Engineer: The target is an SseB protein N-terminal domain-containing protein from Micrococcales.

Target sequence: MPQQTVTHPADLPTVVAGPSAAQAAFDPAATPEEELERQLRAYVELGFPALLGTDEAGLRALVEPLRAELPPAGAPTSVPPGDHVFLVLVLALERPGDAVPALRLGRRSGVSVIDDDELATYRPVVDAPDRSAYLLRDVDTGSRFLSVTPEDAVAEIRAEGRRPLTVAEGLALVVLRPDMLRPGRCFSLAGSRTGTNQRVPAVWISERRPKLGWCWDRNPHTWLGTASAAL

Starting minibinder: RTIKELVSDEFLKALKNSLEAKEKGEKPSKEAYAFLKKIYKTYTMDEAHAVARYLKKQAKEGPDKELFKKLYAIYGEVFNSLS

The two are predicted to dock like this:
């Protein structure tokens, strides 16, 4: 069945709100304003203001105008509930890889199998906002694309009027919603590429921890979907 | 599989052929293309990354650094110009 003989999907612990203790768990009953505040607090407690060259007050000032852009509570979606993340606050780090240690699987932090110099060669190939902070909406972690190549998944995503996530967006998603990265529910981040080669960024689980790495654009995996968001 | 099995003489020969062909504006040999296509379809994700790490280590610390910098680059590009 799985061609990778991936031992970790069945053997990994359940993802929990982790050793950061800096991150309250997602509350499905929270209002959009309450969820934005939860995400802001998580970033502050994880030390992200310093990564942006600012402090908590500076981060809150960057985010304040975004409150007018929040979706209404209960906004309709076609995304299945188990794959749906209605809001992700994205912070544009100079080095997106600086977010990787904030990924959690239980007490284990994330590791990039792409070194920093190589990771810097990945560029958005979608029209991601050119802002220090922005809201990503109606995210689909993409389990419908399990066993579908990233190339084919992207074609379908674009046909739906959606776009794949960039590396920065995917890392923000997993930092803020670590519960969405699960055994058998990993995903590619096809909104970033490095030149024209076949490598597609992805987040998955191996050696009992979250990994940022790449997968082949034309290889399917039974445990790897492709993440997307509303334009 | 071990790294020695993954980075075989045949694999390196195929990568070198692909690099030489690209530098000449030509297509790789049918044998090199077929071999790399088979590898592309059969490596696990961990195996593909292990090969990438090996090539990068050789590019950094090996006896033929400049060649391996190019082999590392072509490894990620192997089918772009051929598909």
């Amino acid at each position: 069945m799985p061609q990778q003989t991936v031992t970790h999907p069945a053997d990994l612990p359940t993802v929990v709100a982790g050793p950061s203790a800096a991150q309250a768990a997602f509350d499905p009953a929270a209002t959009p304003e309450e969820e934005l505040e939860r995400q802001l607090r998580a970033y502050v407690e994880l030390g992200f203001p310093a990564l942006l060259g600012t402090d908590e007050a500076g981060l809150r000032a960057l985010v304040e105008p975004l409150r007018a852009e929040l979706p209404p509570a209960g906004a309709p979606t076609s995304v299945p509930p188990g794959d749906h993340v209605f809001l992700v606050l994205v912070l544009a780090l100079e080095r997106p890889g600086d977010a990787v240690p904030a990924l959690r699987l239980g007490r284990r932090s994330g590791v990039s199998v792409i070194d920093d110099d190589e990771l810097a060669t990945y560029r958005p190939v979608v029209d991601a906002p050119d802002r220090s902070a922005y809201l990503l909406r109606d995210v689909d972690t993409g389990s419908r694309f399990l066993s579908v190549t990233p190339e084919d998944a992207v074609a379908e995503i674009r046909a739906e009027g959606r776009r794949p996530l960039t590396v920065a967006e995917g890392l923000a998603l997993v930092v803020l919603r670590p519960d969405m990265l699960r055994p058998g529910r990993c995903f590619s981040l096809a909104g970033s590429r490095t030149g024209t080669n076949q490598r597609v960024p992805a987040v998955w689980i191996s050696e009992r921890r979250p990994k940022l790495g790449w997968c082949w654009d034309r290889n399917p995996h039974t445990w790897l979907g492709t993440a997307s968001a509303a334009l | 599989r071990t790294i020695k099995e993954l980075v075989s003489d045949e694999f390196l020969k195929a990568l070198k052929n692909s690099l030489e062909a690209k530098e000449k504006g030509e297509k790789p040999s049918k044998e090199a293309y077929a071999f790399l296509k088979k590898i592309y379809k059969t490596y696990t994700m961990d195996e593909a990354h292990a090969v990438a790490r090996y090539l990068k280590k050789q590019a950094k610390e090996g006896p033929d650094k400049e060649l391996f910098k190019k082999l590392y680059a072509i490894y990620g590009e192997v089918f772009n110009s051929l598909s």

Analyst: All structures and binding outcomes here are computed, and none has been measured.

Engineer: Is the target predicted to be bound less tightly after M45L?

Analyst: Yes, much less tightly. Binder Met45, in helix 3, rests against target Trp204, Cys215 and Trp223. Leucine trades Trp223 for His221, and the binder shifts, losing links to target Glu118 and Arg199. A branched side chain may fit here less well than flexible methionine.

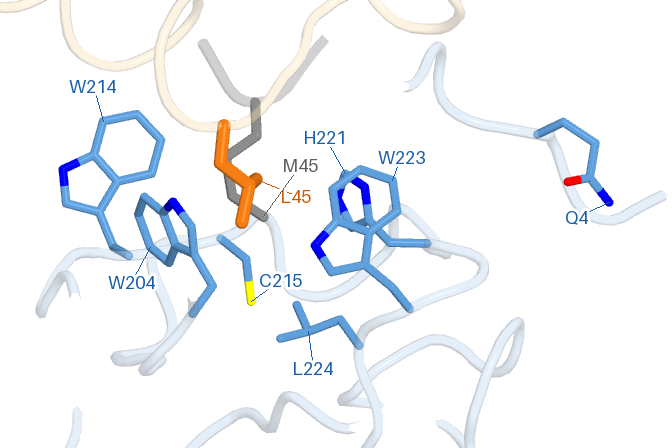
M45L near target Trp204, Cys215, His221 and Trp223, with the old side chain gray, the new one orange and target residues blue. Only one of the repeated predictions is pictured each time, with dashes for its possible hydrogen bonds; the text goes by what most predictions agree on, which may be fewer bonds.

Engineer: Does G76D improve predicted recognition of the target?

Analyst: Yes, recognition improves. Binder Gly76, in helix 4, only grazes target Gln198 and Trp216. Aspartate forms a salt bridge with target Arg199, the likely source of the gain. The binder also resettles, adding contacts with target Trp216 and Arg218 while losing a bridge to Glu118. This becomes the reference.

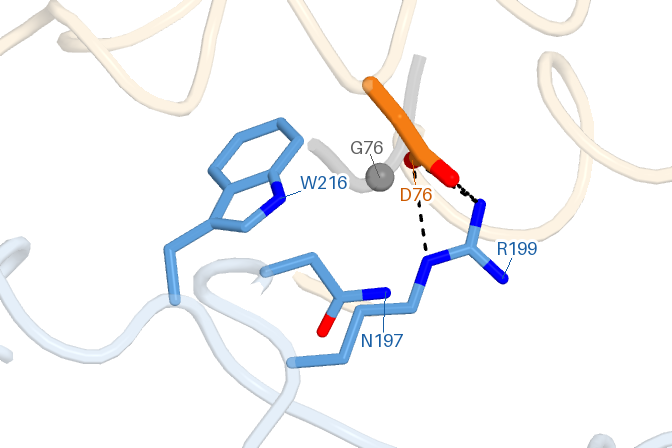
G76D near target Asn197, Arg199 and Trp216.

Engineer: Up, down or flat: predicted binding after M45W?

Analyst: Sharply down. Binder Met45 nestles among target Trp204, Cys215, His221 and Trp223, whereas the tryptophan variant has no reliable placement on the target. Its rigid double ring is probably too bulky.

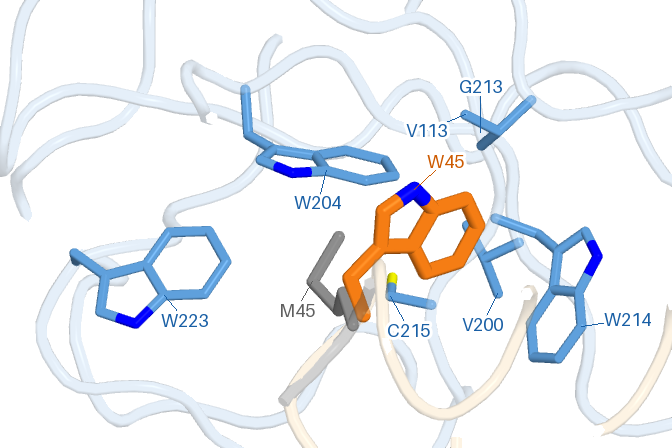
M45W overlaid on the earlier pose, near target Trp204, Cys215 and Trp223.

Engineer: Rate Y40H: helps, hurts or neutral?

Analyst: It hurts predicted binding. Binder Tyr40, in helix 2, hydrogen-bonds to target Gln198 and the backbone of Arg218 and Asn219. Histidine still touches Trp216 and bonds to Asn219, but loses the Gln198 and Arg218 links, probably because it is shorter.

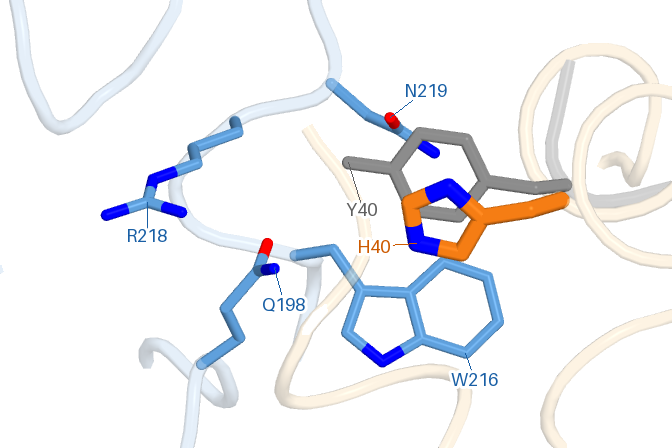
Y40H near target Gln198, Trp216, Arg218 and Asn219.

Engineer: Should Y72F be considered a gain-of-binding variant in the predictions?

Analyst: No, it loses a great deal. Binder Tyr72, in helix 4, hydrogen-bonds to target Arg199. Phenylalanine lacks the hydroxyl and hardly reaches that arginine, and the binder moves. The bond seems to steady this reference's pose.

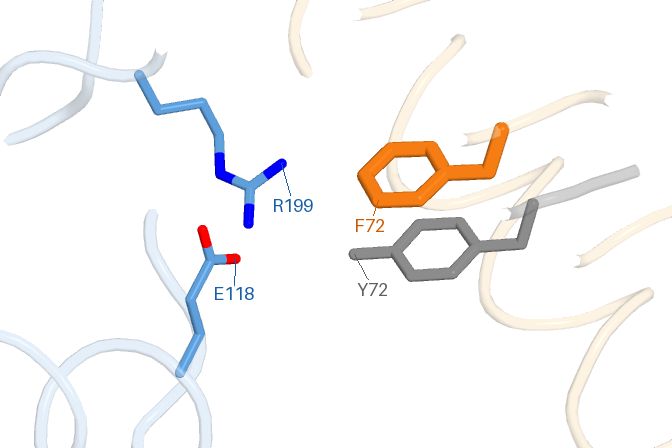
Y72F near target Glu118 and Arg199.

Engineer: Is the target expected to be bound less tightly after S83D?

Analyst: No, about equally tightly. Ser83, the binder's last residue, leans on target Arg218. Aspartate makes no lasting contact despite the opposite charge, suggesting that this tip contributes little. Serine stays.

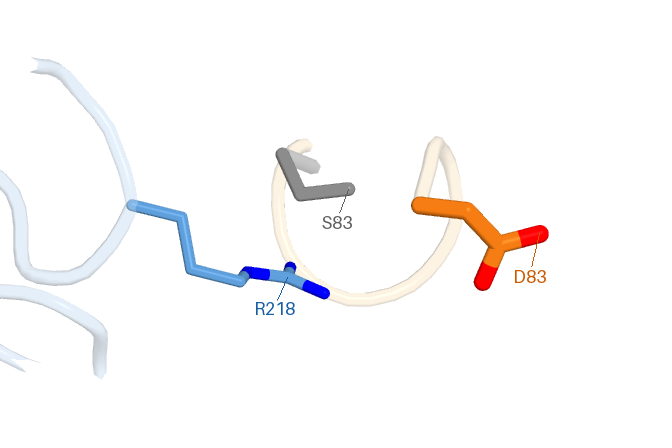
S83D near target Arg218, with the old binder overlaid on the new pose.

Engineer: Does H49F improve modelled recognition?

Analyst: No, recognition worsens greatly. Binder His49, in helix 3, sits against target Val113, Trp204, Gly213 and Trp214, and hydrogen-bonds to the Trp214 backbone. Phenylalanine's ring cannot make that bond, which may be why the variant finds no dependable pose.

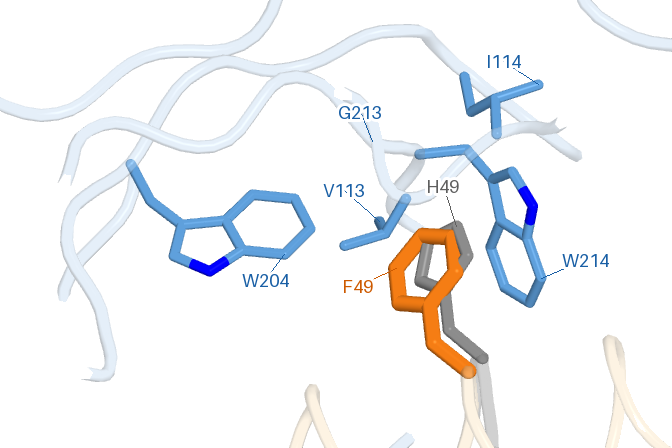
H49F near target Val113, Trp204, Gly213 and Trp214.

Engineer: Up, down or flat: computed binding after D76R?

Analyst: Far down. Binder Asp76 loses its salt bridge with target Arg199, and the complex becomes uncertain. A long, positive side chain facing another arginine is probably repelled, consistent with the earlier gain from aspartate.

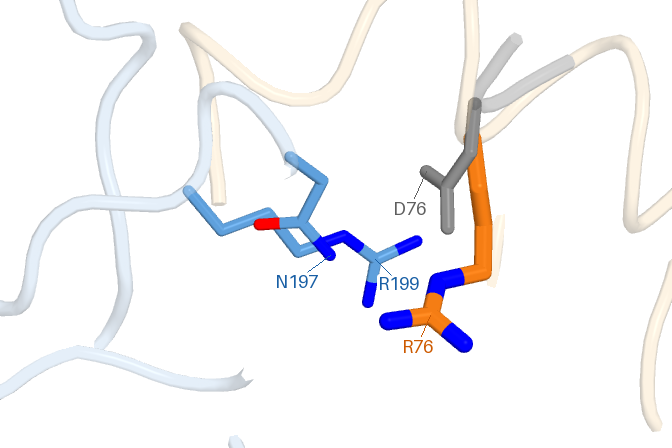
D76R overlaid on the earlier pose, near target Asn197 and Arg199.

Engineer: Rate S81V: helps, hurts or neutral?

Analyst: It hurts badly in the prediction. Binder Ser81, in helix 4, only brushes target Gln198 and Arg218, yet valine leaves no trustworthy pose. Such faint contacts don't explain the loss.

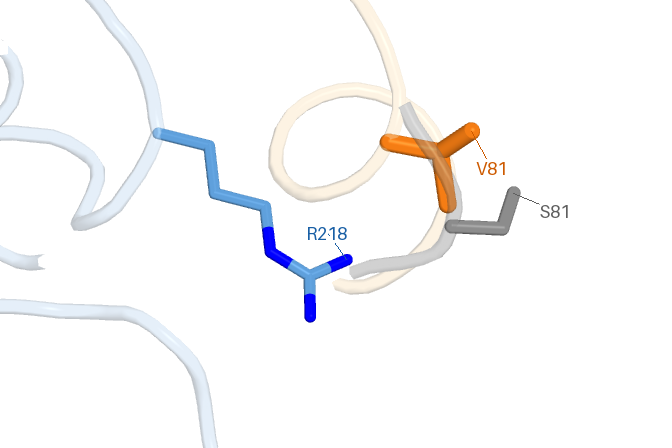
S81V near target Arg218.

Engineer: Should T44S count as a predicted gain-of-binding variant?

Analyst: Yes, it gains binding. Neither threonine nor serine holds a steady target contact from this binder loop before helix 3. The pose shifts, bringing binder Asp76 against target Trp216 and dropping contacts with Trp214 and Arg218. Any benefit is presumably indirect. The reference now carries G76D+T44S.

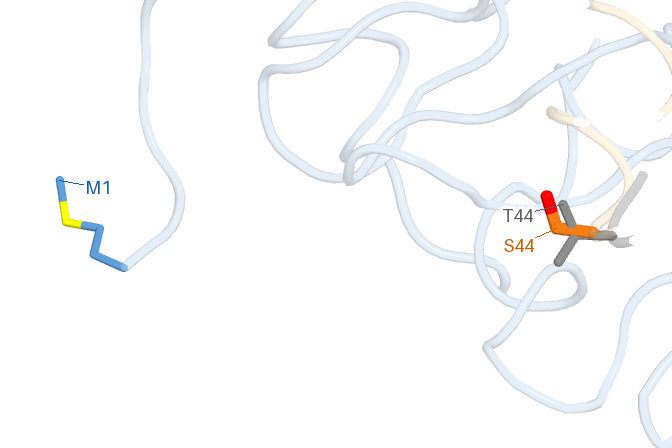
T44S with target Met1.

Engineer: Is the target predicted to be bound less tightly after N80S?

Analyst: No, about as tightly. Binder Asn80, in helix 4, touches target Gln198. Serine keeps that contact and adds Trp216 and a bond from its backbone to Asn219, but binder Tyr40 leaves Trp216. These differences may cancel, and asparagine stays.

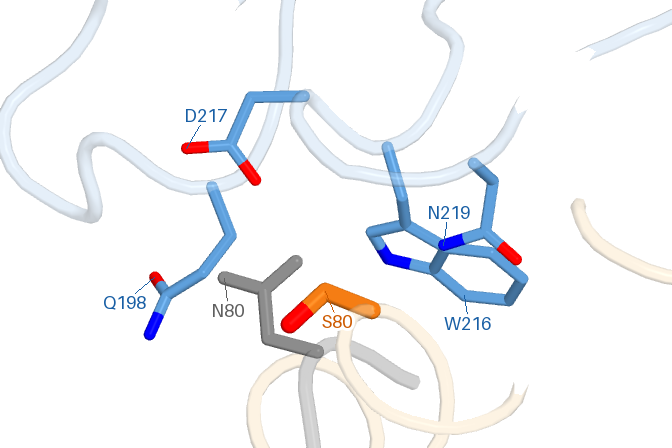
N80S near target Gln198, Trp216 and Asn219, with the old binder overlaid on the new pose.

Engineer: Does A52D improve computed recognition?

Analyst: Yes, recognition improves. Binder Ala52, in helix 3, lies against target Trp214. Aspartate keeps that contact and adds a salt bridge to target Arg199, apparently outweighing the like charge of nearby Glu118. As the pose adjusts, binder Tyr40 and Tyr43 gain hydrogen bonds, while Tyr72 loses its bond to Arg199, so that bond is not always needed. A52D joins the reference.

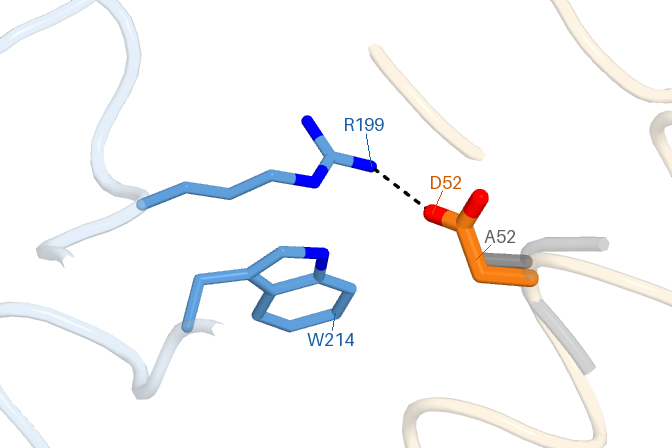
A52D near target Arg199 and Trp214.

Engineer: Up, down or flat: predicted binding after Y40W?

Analyst: Down. Tryptophan covers target Trp216, Arg218 and Asn219 but loses tyrosine's hydrogen bond to Gln198. Histidine lost it too, which suggests that the position of the hydroxyl matters more than ring size.

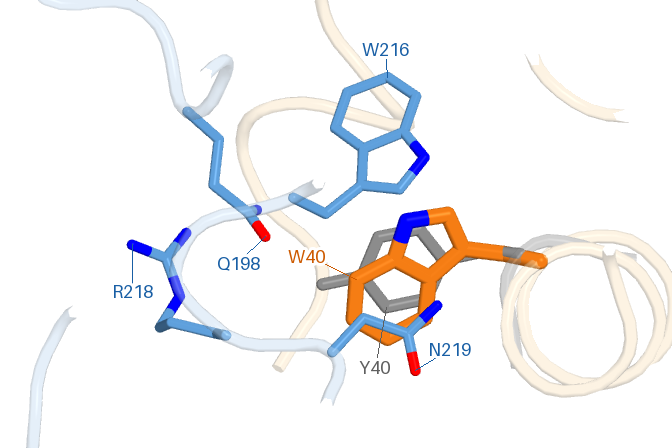
Y40W near target Gln198, Trp216, Arg218 and Asn219.

Engineer: Rate H49F on the present reference: helps, hurts or neutral?

Analyst: It hurts predicted binding severely again. This time phenylalanine touches the same four target residues as histidine, but without the bond to the Trp214 backbone, and binder Met45 loses target Cys215 and His221. Filling the space appears insufficient.

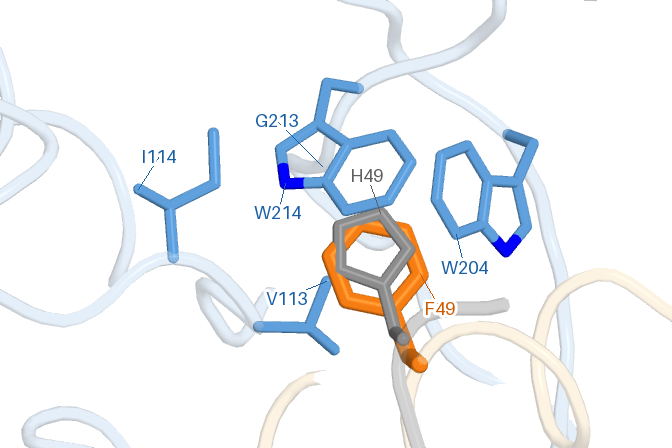
H49F near target Val113, Trp204, Gly213 and Trp214.

Engineer: Should E47K be considered a gain-of-binding variant in the predictions?

Analyst: No, it loses binding. Neither residue has a stable target contact from this spot in binder helix 3. The pose shifts, and binder Tyr40 and Tyr43 lose their bonds to target Gln198 and Trp216. The contacts don't reveal why reversing the charge does this.

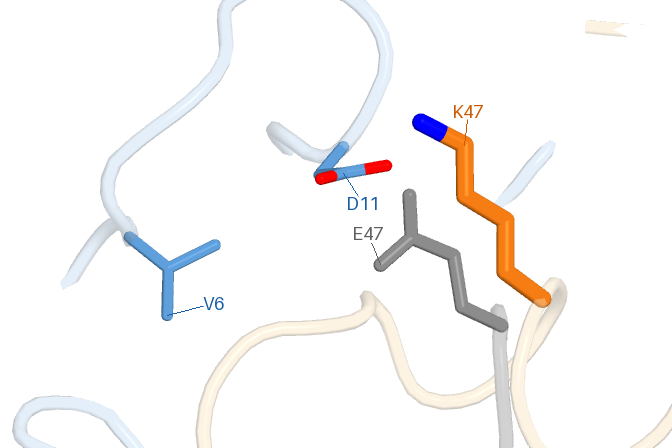
E47K with target Val6 and Asp11.

Engineer: Is the target expected to be bound less tightly after Y43E?

Analyst: Yes, less tightly. Binder loop residue Tyr43 hydrogen-bonds to target Trp216. Glutamate bonds to and rests on Trp223 instead, while binder Met45 loses target His221 and binder Asp46 ends up near the like-charged target Glu207. The new bond apparently fails to compensate.

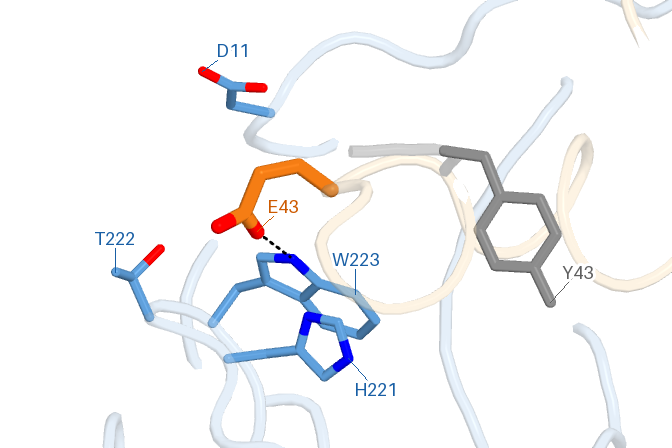
Y43E near target His221 and Trp223, with the old binder overlaid on the new pose.

Engineer: Which design is best overall?

Analyst: The one with G76D+T44S+A52D, which has a confidently modelled interface and is predicted to bind far better than the start.

Final sequence: RTIKELVSDEFLKALKNSLEAKEKGEKPSKEAYAFLKKIYKTYSMDEAHAVDRYLKKQAKEGPDKELFKKLYAIYDEVFNSLS

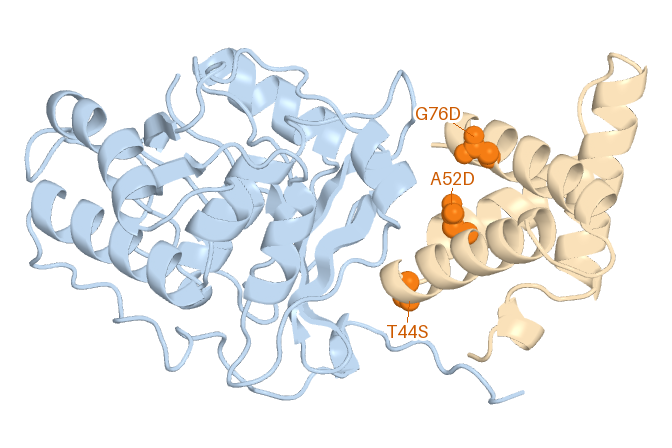
The final complex, with the target pale blue, the binder pale orange and side chains that differ from the start as orange spheres.

Engineer: What does this target want from a binder?

Analyst: The predictions favor close fit on its tryptophan-rich strands, supported by well-placed polar groups. Binder position 45 suits flexible methionine against target Trp204, Cys215, His221 and Trp223. Position 49 suits histidine, which both packs and bonds to the target's Trp214 backbone. Aspartates at binder positions 52 and 76 pair with target Arg199, and tyrosines at 40 and 43 bond to target Gln198 and Trp216. Binder Asp46 also bonds to target Trp204 and Ser206, and binder Lys56 pairs with target Asp115 and Glu118, though neither position was varied.

Within the binder, the predictions favor serine at 44 and tolerate the changes tried at 80 and 83. They disfavor leucine or tryptophan at 45, phenylalanine at 49, arginine at 76 and the tested replacements of Tyr40, Tyr43 and Tyr72. Lysine at 47 and valine at 81 are also best avoided, although those positions make little or no contact.